# A helical minibinder against a DUF4252 protein from Mesonia

The starting design is a 67-residue minibinder with a long helix, a loop and a shorter helix, and both helices lie against the target, a DUF4252 domain-containing protein from Mesonia.

Target sequence: MKNLIVLFLLCFALGCNTVEKNKLAVLTGNNLQAVGFLNQSVYLPAGFQPVHKEDNKAAAEYLANFDANSVLFVDRQNGVNSITFMPADYTKLSKPLINYYVNDLERHFSKEGLAMQRLEAKMLRYGSAEIIKIKYLQALEEAQAYITQYVVSHDLETYIILVRHQENQDFLAILKSNFNV

Starting binder sequence: EEEEEEEEEEEEEEEEDEEEEEEQFERLVFKLLLAVIFDLVFFKSLTGRNTDPILKLIRRLEKEYRR

Backbone model:
């Protein structure tokens, strides 16, 4: 009996550590990828690779809805997960902008009966960079995704990062290393 | 009289600056809305689901923002 109890606790402890290590590895990846319109490389979670519209019809159809300089990254381990960088005109960020956006988004989605649950809507600062983080859970029958938008304003430039991820993970820790604190 | 003219110019300049700031905010808000909506269209098409309600939303938003 004592040996079984020790073995059970050891398996439980090993399982918990493995899960935490896997989550940390995803968030702390050394994946450095180019984003042309930013004239810099960015750190992304492990497994995210660029998808070029010249080589992928689905990516071309997706990116055709955004600015021509937008860049798409897709997770090799789960192709539903994506990160998209999009240029924007310089905009001074503020809390009123957050409130306007979330109220307008939720109003339009509610009219169509589309379920969107607001999880976060806040403003952050890292050095001279201003960031708006807006996160929703979108539930579609048997499928769901976490949609996170980061609006980054730094040095009179503004851009958007759109993250779709099936697991509830926060990529801010790795993405903020790109904001030049 | 000259003071009155100077006050009108300052008031007009402030109104123009407020209009520009509002236009910048509306442009950013529209871009954020479209980004989420197009991402949802793509996600639903990957799962073989009906995109008609989302496409109707896109058309309504384009009308509202006059893009």
């Amino acid at each position: 009996m004592k040996n079984l109890i020790v073995l059970f606790l050891l398996c439980f402890a090993l399982g918990c550590n493995t899960v935490e290590k896997n989550k940390l590895a995803v968030l702390t990846g050394n994946n450095l990828q180019a984003v042309g319109f930013l004239n810099q490389s960015v750190y992304l979670p492990a497994g995210f690779q660029p998808v070029h519209k010249e080589d992928n019809k689905a990516a071309a159809e997706y990116l055709a809805n955004f600015d021509a300089n937008s860049v798409l990254f897709v997770d090799r381990q789960n192709g539903v997960n994506s990160i998209t960088f999009m240029p924007a005109d310089y905009t001074k960020l503020s809390k009123p902008l957050i409130n306007y956006y979330v109220n307008d988004l939720e109003r339009h989605f509610s009219k169509e009966g589309l379920a969107m649950q607001r999880l976060e809507a806040k403003m952050l600062r890292y050095g001279s960079a201003e960031i708006i983080k807006i996160k929703y859970l979108q539930a579609l029958e048997e499928a769901q995704a976490y949609i996170t938008q980061y609006v980054v304003s730094h040095d009179l430039e503004t851009y958007i990062i759109l993250v779709r991820h099936q697991e509830n993970q926060d990529f801010l820790a790795i993405l903020k290393s790109n904001f030049n604190v | 009289e000259e003071e009155e003219e100077e006050e009108e110019e300052e008031e007009e300049e402030e109104e123009e600056d407020e209009e520009e700031e509002e236009e910048q905010f509306e442009r950013l808000v529209f871009k954020l809305l479209l980004a989420v909506i197009f991402d949802l269209v793509f996600f639903k098409s990957l799962t073989g689901r009906n995109t008609d309600p989302i496409l109707k939303l896109i058309r309504r938003l384009e009308k509202e923002y006059r893009r």

The long helix supplies most of the interface. Its Leu28, Leu32, Leu33 and Val36 cover a largely hydrophobic surface that includes target Tyr101, Leu105, Val151 and Ile160. Farther along, binder Asp39 forms a salt bridge with target Arg164, flanked by the binder's Phe38, Phe42 and Phe43. The shorter helix runs past target His108, Phe109 and Glu112.

All structures and binding effects here are computed, not measured, and may be mistaken. Each step mutates the working design, meaning the best binder so far.

## Step 1: Leu28 to Asn and Leu33 to Ser

With Leu28 to Asn and Leu33 to Ser, the variant is predicted to bind far less tightly than the starting design. Binder Leu28 normally sits among target Thr91, Leu97, Val151 and Ile160, while Leu33 rests on target Tyr101 and Leu105. The variant cannot be placed reliably. Polar side chains are probably costly to bury here, though the two effects cannot be separated. Both leucines stay.

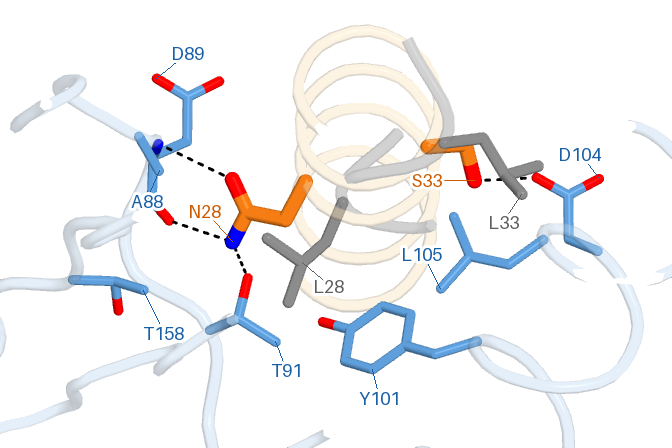
Leu28 to Asn and Leu33 to Ser, with old side chains in gray, new ones in orange, and target residues including Thr91, Tyr101 and Leu105 in blue. Dashes in these pictures mark polar contacts in a single prediction; only those that persist from model to model count as bonds in the text.

## Step 2: Pro53 to Met

The takeaway for Pro53 to Met is that predicted binding deteriorates sharply. The proline, early in the binder's second helix, only grazes target Glu112, yet with methionine no dependable binding mode emerges. So slight a contact does not explain the loss. The mutation is dropped.

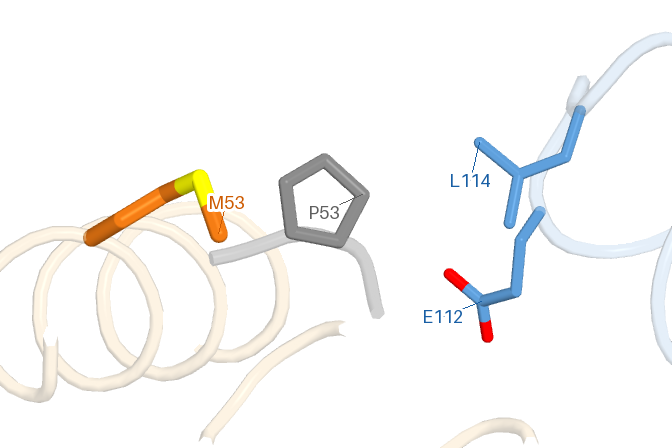
Pro53 to Met, overlaid on the earlier pose, with target Glu112 and Leu114.

## Step 3: Ala35 to Lys

In modelled binding, the Ala35 to Lys variant falls far short of the working design. The alanine's methyl group lies against target Met86, in the middle of the interface, and the lysine variant has no convincing placement. I suspect there is neither room for a long side chain nor a partner for its charge. Alanine is retained.

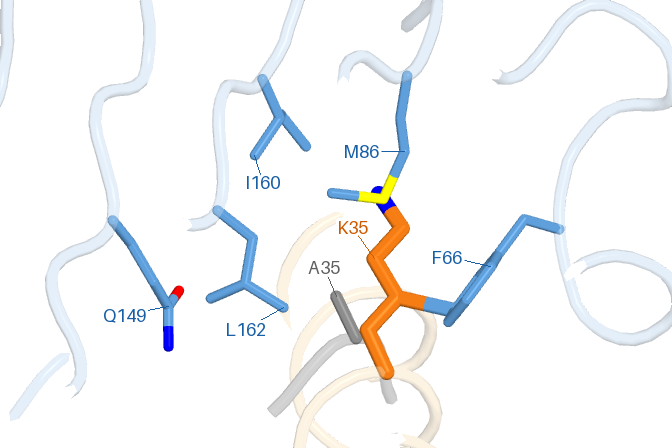
Ala35 to Lys, with target Phe66, Met86, Gln149 and Leu162.

## Step 4: Phe38 to Thr and Leu57 to Ala

For Phe38 to Thr with Leu57 to Ala, the prediction is greatly reduced binding. Binder Phe38 lies on target Asn65 and Phe66, and binder Leu57 on target His108, Phe109 and Glu112. With both shortened, the binder's position becomes uncertain. Removing hydrophobic surface from both helices is a plausible cause, although either mutation could dominate. Neither is kept.

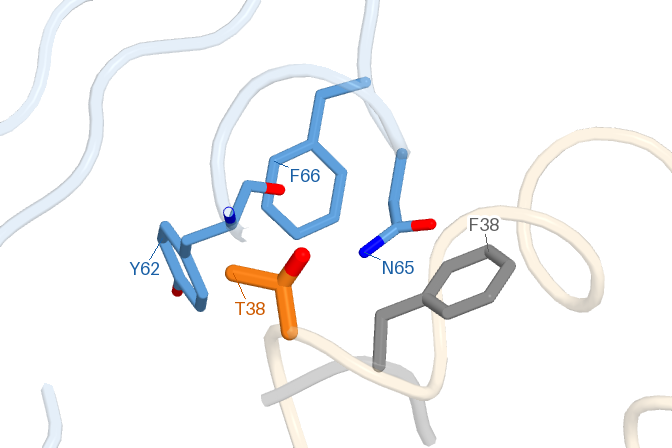
Phe38 to Thr, overlaid on the earlier pose, with target Tyr62, Asn65 and Phe66.

## Step 5: Leu40 to Met

Predicted affinity after Leu40 to Met stands above that of the working design. Methionine keeps the leucine's contacts with target Phe109 and Gln138 and also reaches Leu114. Elsewhere, binder Val36, Phe38 and Phe42 pick up target Phe109, Tyr62 and Leu72, respectively, while binder Asp39 loses its hydrogen bond and packing with Tyr62. The flexible, unbranched side chain may let this stretch of helix settle more snugly. Met40 joins the working design.

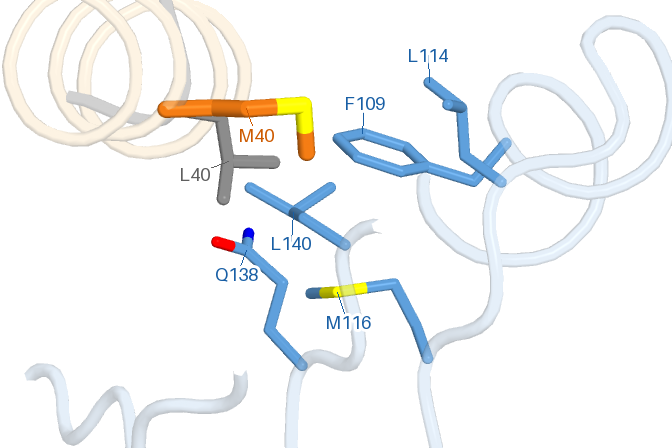
Leu40 to Met, with target Phe109, Leu114 and Gln138.

## Step 6: Asp39 to Glu

Asp39 to Glu is expected to impair binding severely. The aspartate nestles against target Leu162 and Arg164 and pairs with the arginine's charge. Glutamate is equally negative, yet the variant finds no reliable seat. The site probably demands a particular geometry, which one extra methylene upsets. Asp39 stays.

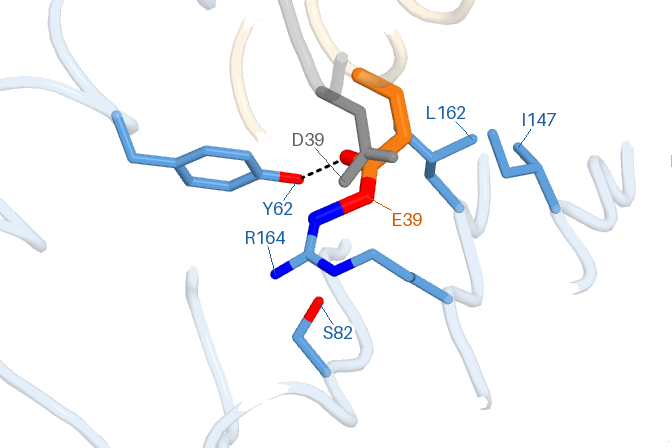
Asp39 to Glu, with target Tyr62, Leu162 and Arg164.

## Step 7: Lys56 to Tyr and Leu61 to Val

The variant carrying Lys56 to Tyr and Leu61 to Val should, by prediction, bind more tightly than the working design. Lys56 has no steady partner, and the tyrosine just brushes target Glu112. Valine touches target His108, as leucine does. Binder Lys31 gains contact with target Ala88, while binder Met40 lets go of target Leu114. These small shifts do not explain the gain or assign it to either mutation. Both are carried forward.

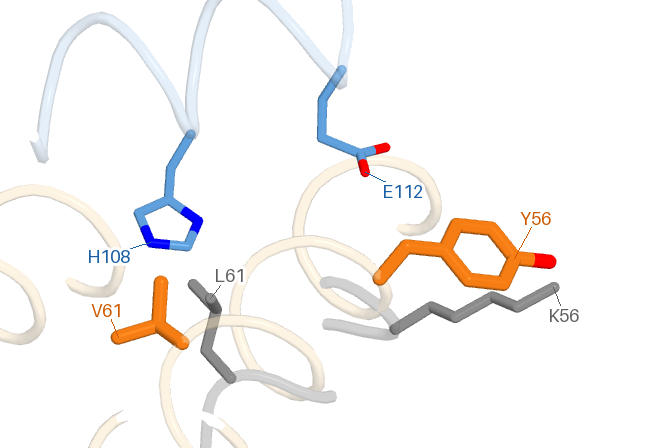
Lys56 to Tyr and Leu61 to Val, with target His108 and Glu112.

## Step 8: Glu21 to Ile and Phe25 to Asn

With Glu21 to Ile and Phe25 to Asn, the upshot is that computed binding weakens. Binder position 21 makes no lasting contact in either form. The Phe25 ring covers target Pro96, Leu97 and Tyr100, whereas asparagine gives up Pro96 and hydrogen bonds to target Tyr101. Nearby packing shifts too, with binder Leu28 moving from target Leu97 to Tyr101 and binder Leu33 from Tyr101 to target His108. The new hydrogen bond may not repay the lost aromatic surface, though Ile21 could also contribute. The pair is discarded.

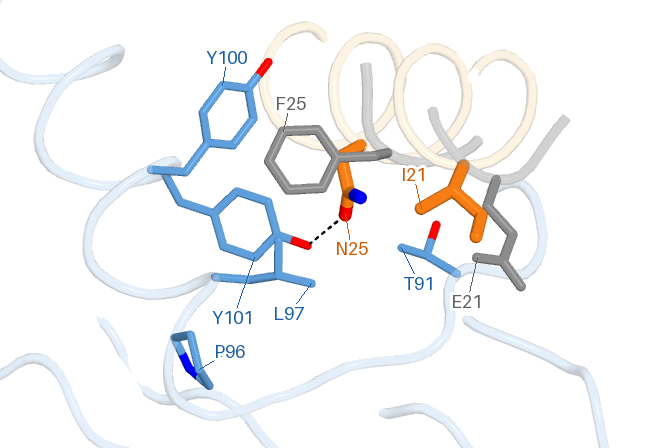
Glu21 to Ile and Phe25 to Asn, with target Pro96, Leu97, Tyr100 and Tyr101.

## Step 9: Ala35 to Gln

The Ala35 to Gln variant underperforms the working design by a wide margin in predicted binding. The alanine's fit against target Met86 gives way to a complex with no well-defined arrangement. Glutamine is neutral, so size now looks a better explanation than charge for both this result and the lysine one. Ala35 remains.

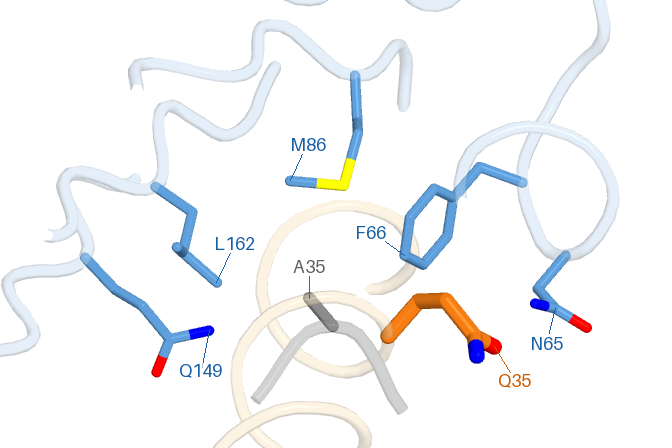
Ala35 to Gln, overlaid on the earlier pose, with target Phe66, Met86 and Gln149.

## Step 10: Met40 to Leu

On taking Met40 back to Leu, the predicted call is reduced binding. Methionine touches target Phe109 and Gln138, while leucine in this background keeps Gln138 but trades Phe109 for Leu140. Binder Leu28 also loses target Leu97. Methionine is thus preferred even without its earlier contact with target Leu114, which suggests that its overall fit is what matters. Met40 is kept.

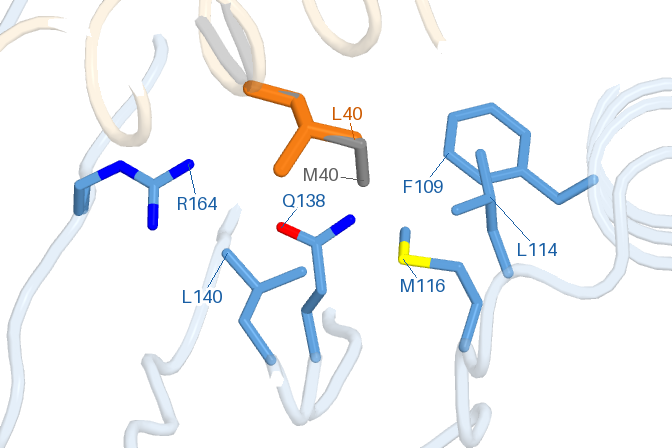
Met40 to Leu, with target Phe109, Gln138 and Leu140.

## Step 11: Asp39 to Ile

Computed affinity after Asp39 to Ile lies far below that of the working design. Isoleucine might seem a reasonable neighbour for target Leu162, but it cannot replace the salt bridge to target Arg164, and the variant has no trustworthy docking. A branched hydrocarbon probably leaves the arginine's charge poorly satisfied. The working design is unchanged.

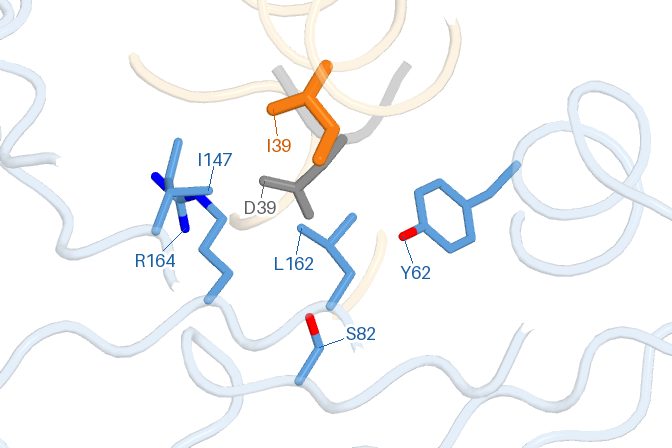
Asp39 to Ile, with target Ile147, Leu162 and Arg164.

## Step 12: Val36 to Phe

Val36 to Phe probably impairs binding, going by the prediction. Valine contacts target Leu105, Phe109 and Gln149, and the ring keeps these while adding Met116, Tyr136 and Ile147. Binder Asp39 regains its hydrogen bond to target Tyr62, but binder Phe38 loses that tyrosine, and binder Phe42 loses target Ala59 and Leu72. My reading is that the bulk shifts the helix, buying local contact at the expense of packing farther along. Valine stays.

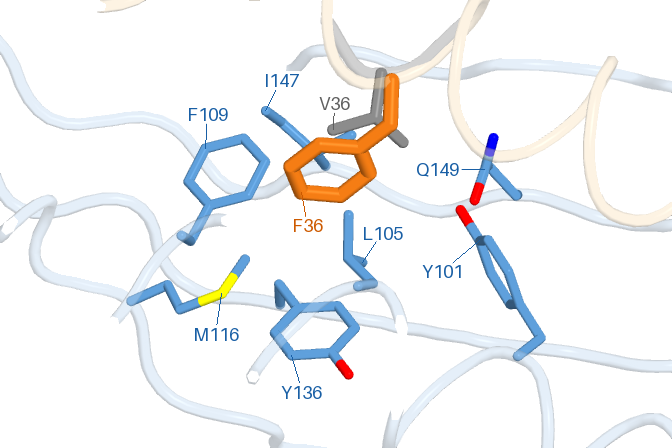
Val36 to Phe, with target Leu105, Phe109, Met116, Tyr136, Ile147 and Gln149.

## Step 13: Leu34 to Ile

The Leu34 to Ile variant is expected to bind much less tightly than the working design. The position is peripheral, with leucine skimming target Phe66 and isoleucine skimming Asn65. Yet binder Phe38 and Phe42 lose the same contacts as in the previous step, while binder Ala35 meets target Phe66 and binder Asp39 returns to target Tyr62. Beta branching, which helices accommodate less readily, may alter the seating, though the local contacts hardly account for so large a drop. Leu34 is retained.

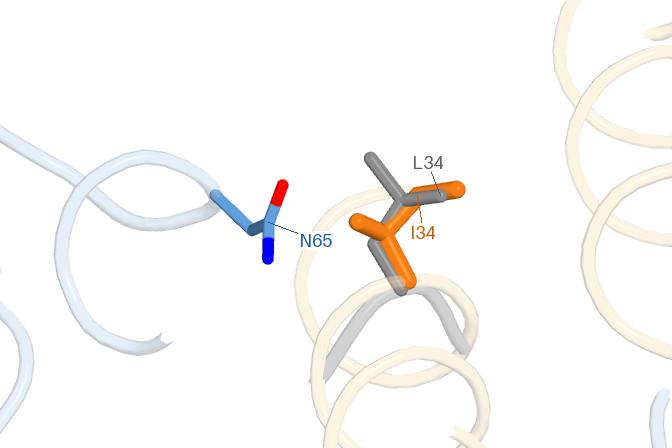
Leu34 to Ile, with target Asn65.

## Step 14: Leu33 to Phe and Leu46 to Lys

The message from Leu33 to Phe with Leu46 to Lys is that modelled binding deteriorates steeply. Binder Leu33 fits against target Tyr101 and Leu105, and binder Leu46 lightly touches target Gly79, Val80 and Arg164. The variant's placement is unresolved. The ring may be too bulky, or the lysine may be repelled by the arginine, and this step cannot tell us which. Both mutations are set aside.

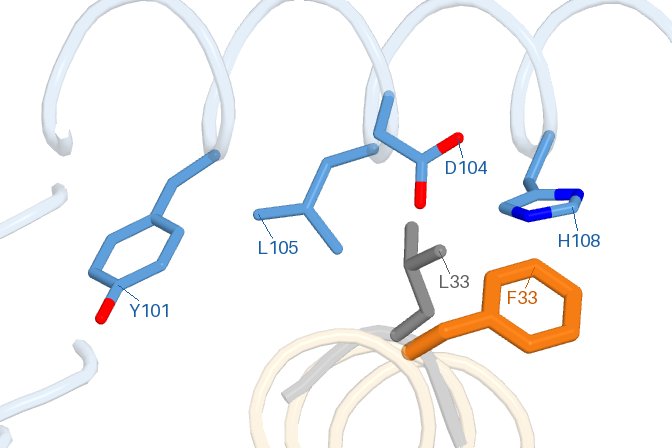
Leu33 to Phe, with target Tyr101, Asp104, Leu105 and His108.

## Step 15: Ala35 to Gln and Phe38 to Ser

Predicted binding for Ala35 to Gln with Phe38 to Ser trails far behind the working design. No credible complex forms in the model. Serine removes the ring that lies on target Tyr62, Asn65 and Phe66, but glutamine beside target Met86 is already very damaging alone, so we learn little about binder position 38. Neither mutation goes forward.

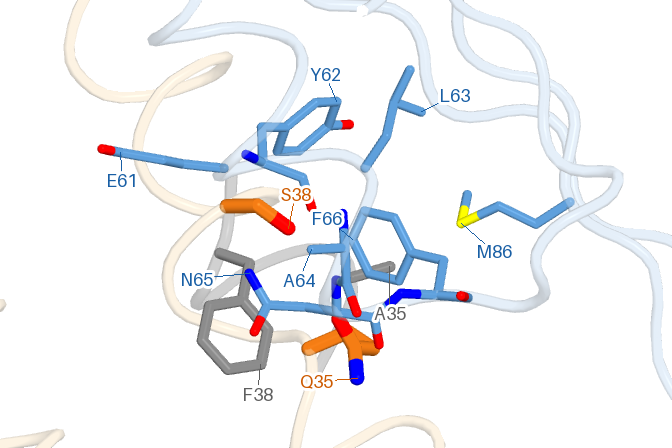
Ala35 to Gln and Phe38 to Ser, overlaid on the earlier pose, with target Tyr62, Asn65, Phe66 and Met86.

## Step 16: Ile37 to Leu and Pro53 to Arg

For Ile37 to Leu with Pro53 to Arg, the prediction is enhanced binding. Leucine keeps the isoleucine's contact with target Phe109. Where proline hardly reaches target Glu112, arginine hydrogen bonds to that residue's backbone and lies against target Leu114. Binder Val36 meanwhile loses target Leu105 and Phe109. Arginine offers a hydrogen bond donor that methionine lacks at this position, but leucine also suits a helix better than isoleucine, so the credit cannot be divided. Both enter the working design.

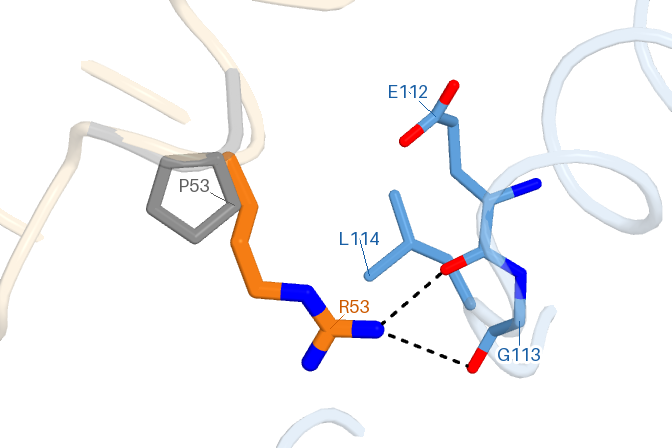
Pro53 to Arg, with target Glu112, Gly113 and Leu114.

## Step 17: Glu13 to Leu and Ala35 to Gln

After Glu13 to Leu and Ala35 to Gln, expected affinity stands far below that of the working design. Binder Glu13 has no stable contact, Ala35 still faces target Met86, and the variant cannot be positioned with confidence. Crowding by glutamine is the likeliest cause, given its effect alone. The pair is rejected.

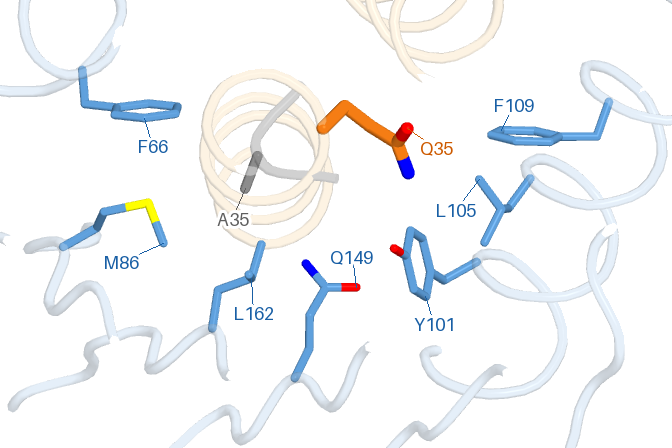
Ala35 to Gln, overlaid on the earlier pose, with target Met86, Gln149 and Leu162.

## Step 18: Glu21 to Ile and Asp39 to Ser

Glu21 to Ile with Asp39 to Ser is predicted to impair binding greatly. Binder position 21 again finds no steady partner. Serine loses the salt bridge and only grazes target Tyr62, Leu162 and Arg164. Although binder Val36 gains target Ile147, binder Met40 loses target Leu140, and binder Phe43 comes off target Ala143 and Ala145. The missing carboxylate is the probable cause, though serine is not tested alone. Neither mutation is adopted.

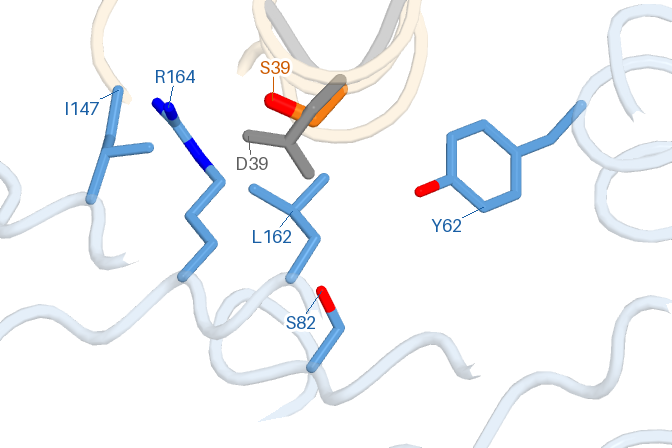
Asp39 to Ser, with target Tyr62, Leu162 and Arg164.

## The final design and what the target wants

The best design is the one from step 16, with predicted binding far better than at the start. It carries Ile37 to Leu, Leu40 to Met, Pro53 to Arg, Lys56 to Tyr and Leu61 to Val, and its interface is modelled with confidence.

Final binder sequence: EEEEEEEEEEEEEEEEDEEEEEEQFERLVFKLLLAVLFDMVFFKSLTGRNTDRILYLIRRVEKEYRR

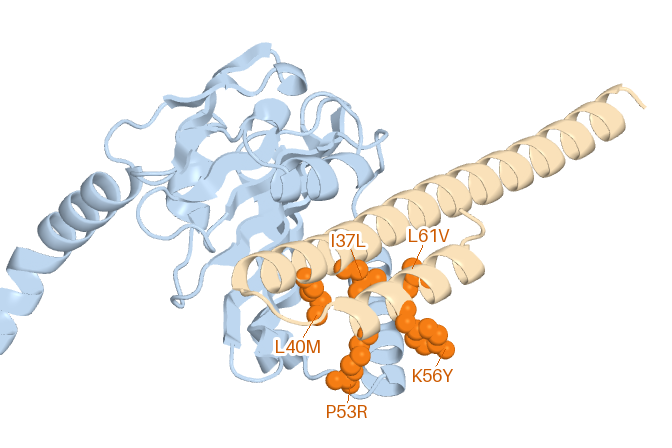
The final complex, with the target in pale blue, the binder in pale orange, and side chains that differ from the start as orange spheres.

The predictions favor a long helix with a closely fitted hydrophobic face. Binder Phe25, Leu28, Val29, Leu32 and Leu33 cover the region around target Leu97, Tyr101 and Val151, and binder Phe38, Phe42 and Phe43 extend the packing toward target Tyr62, Phe66 and Val80. Among these, the clearest preferences are for a tiny alanine at binder position 35, a compact valine at 36, a flexible methionine at 40, and aspartate at 39 to pair with target Arg164.

Around target His108 to Leu114, they favor binder Leu37 with Arg53, and Tyr56 with Val61, each supported only as a pair. At the rim, binder Arg49, Arg60 and Glu64 form salt bridges with target Glu141, Glu112 and Arg107, although no step tests their worth.

On the binder, the predictions argue against enlarging Ala35 or Val36, replacing Asp39 even with glutamate, putting isoleucine at 34 or methionine at 53, and, on the evidence of paired mutations, making the hydrophobic face polar. Extra contact at one position seems worthwhile only if the rest of the helix stays well seated.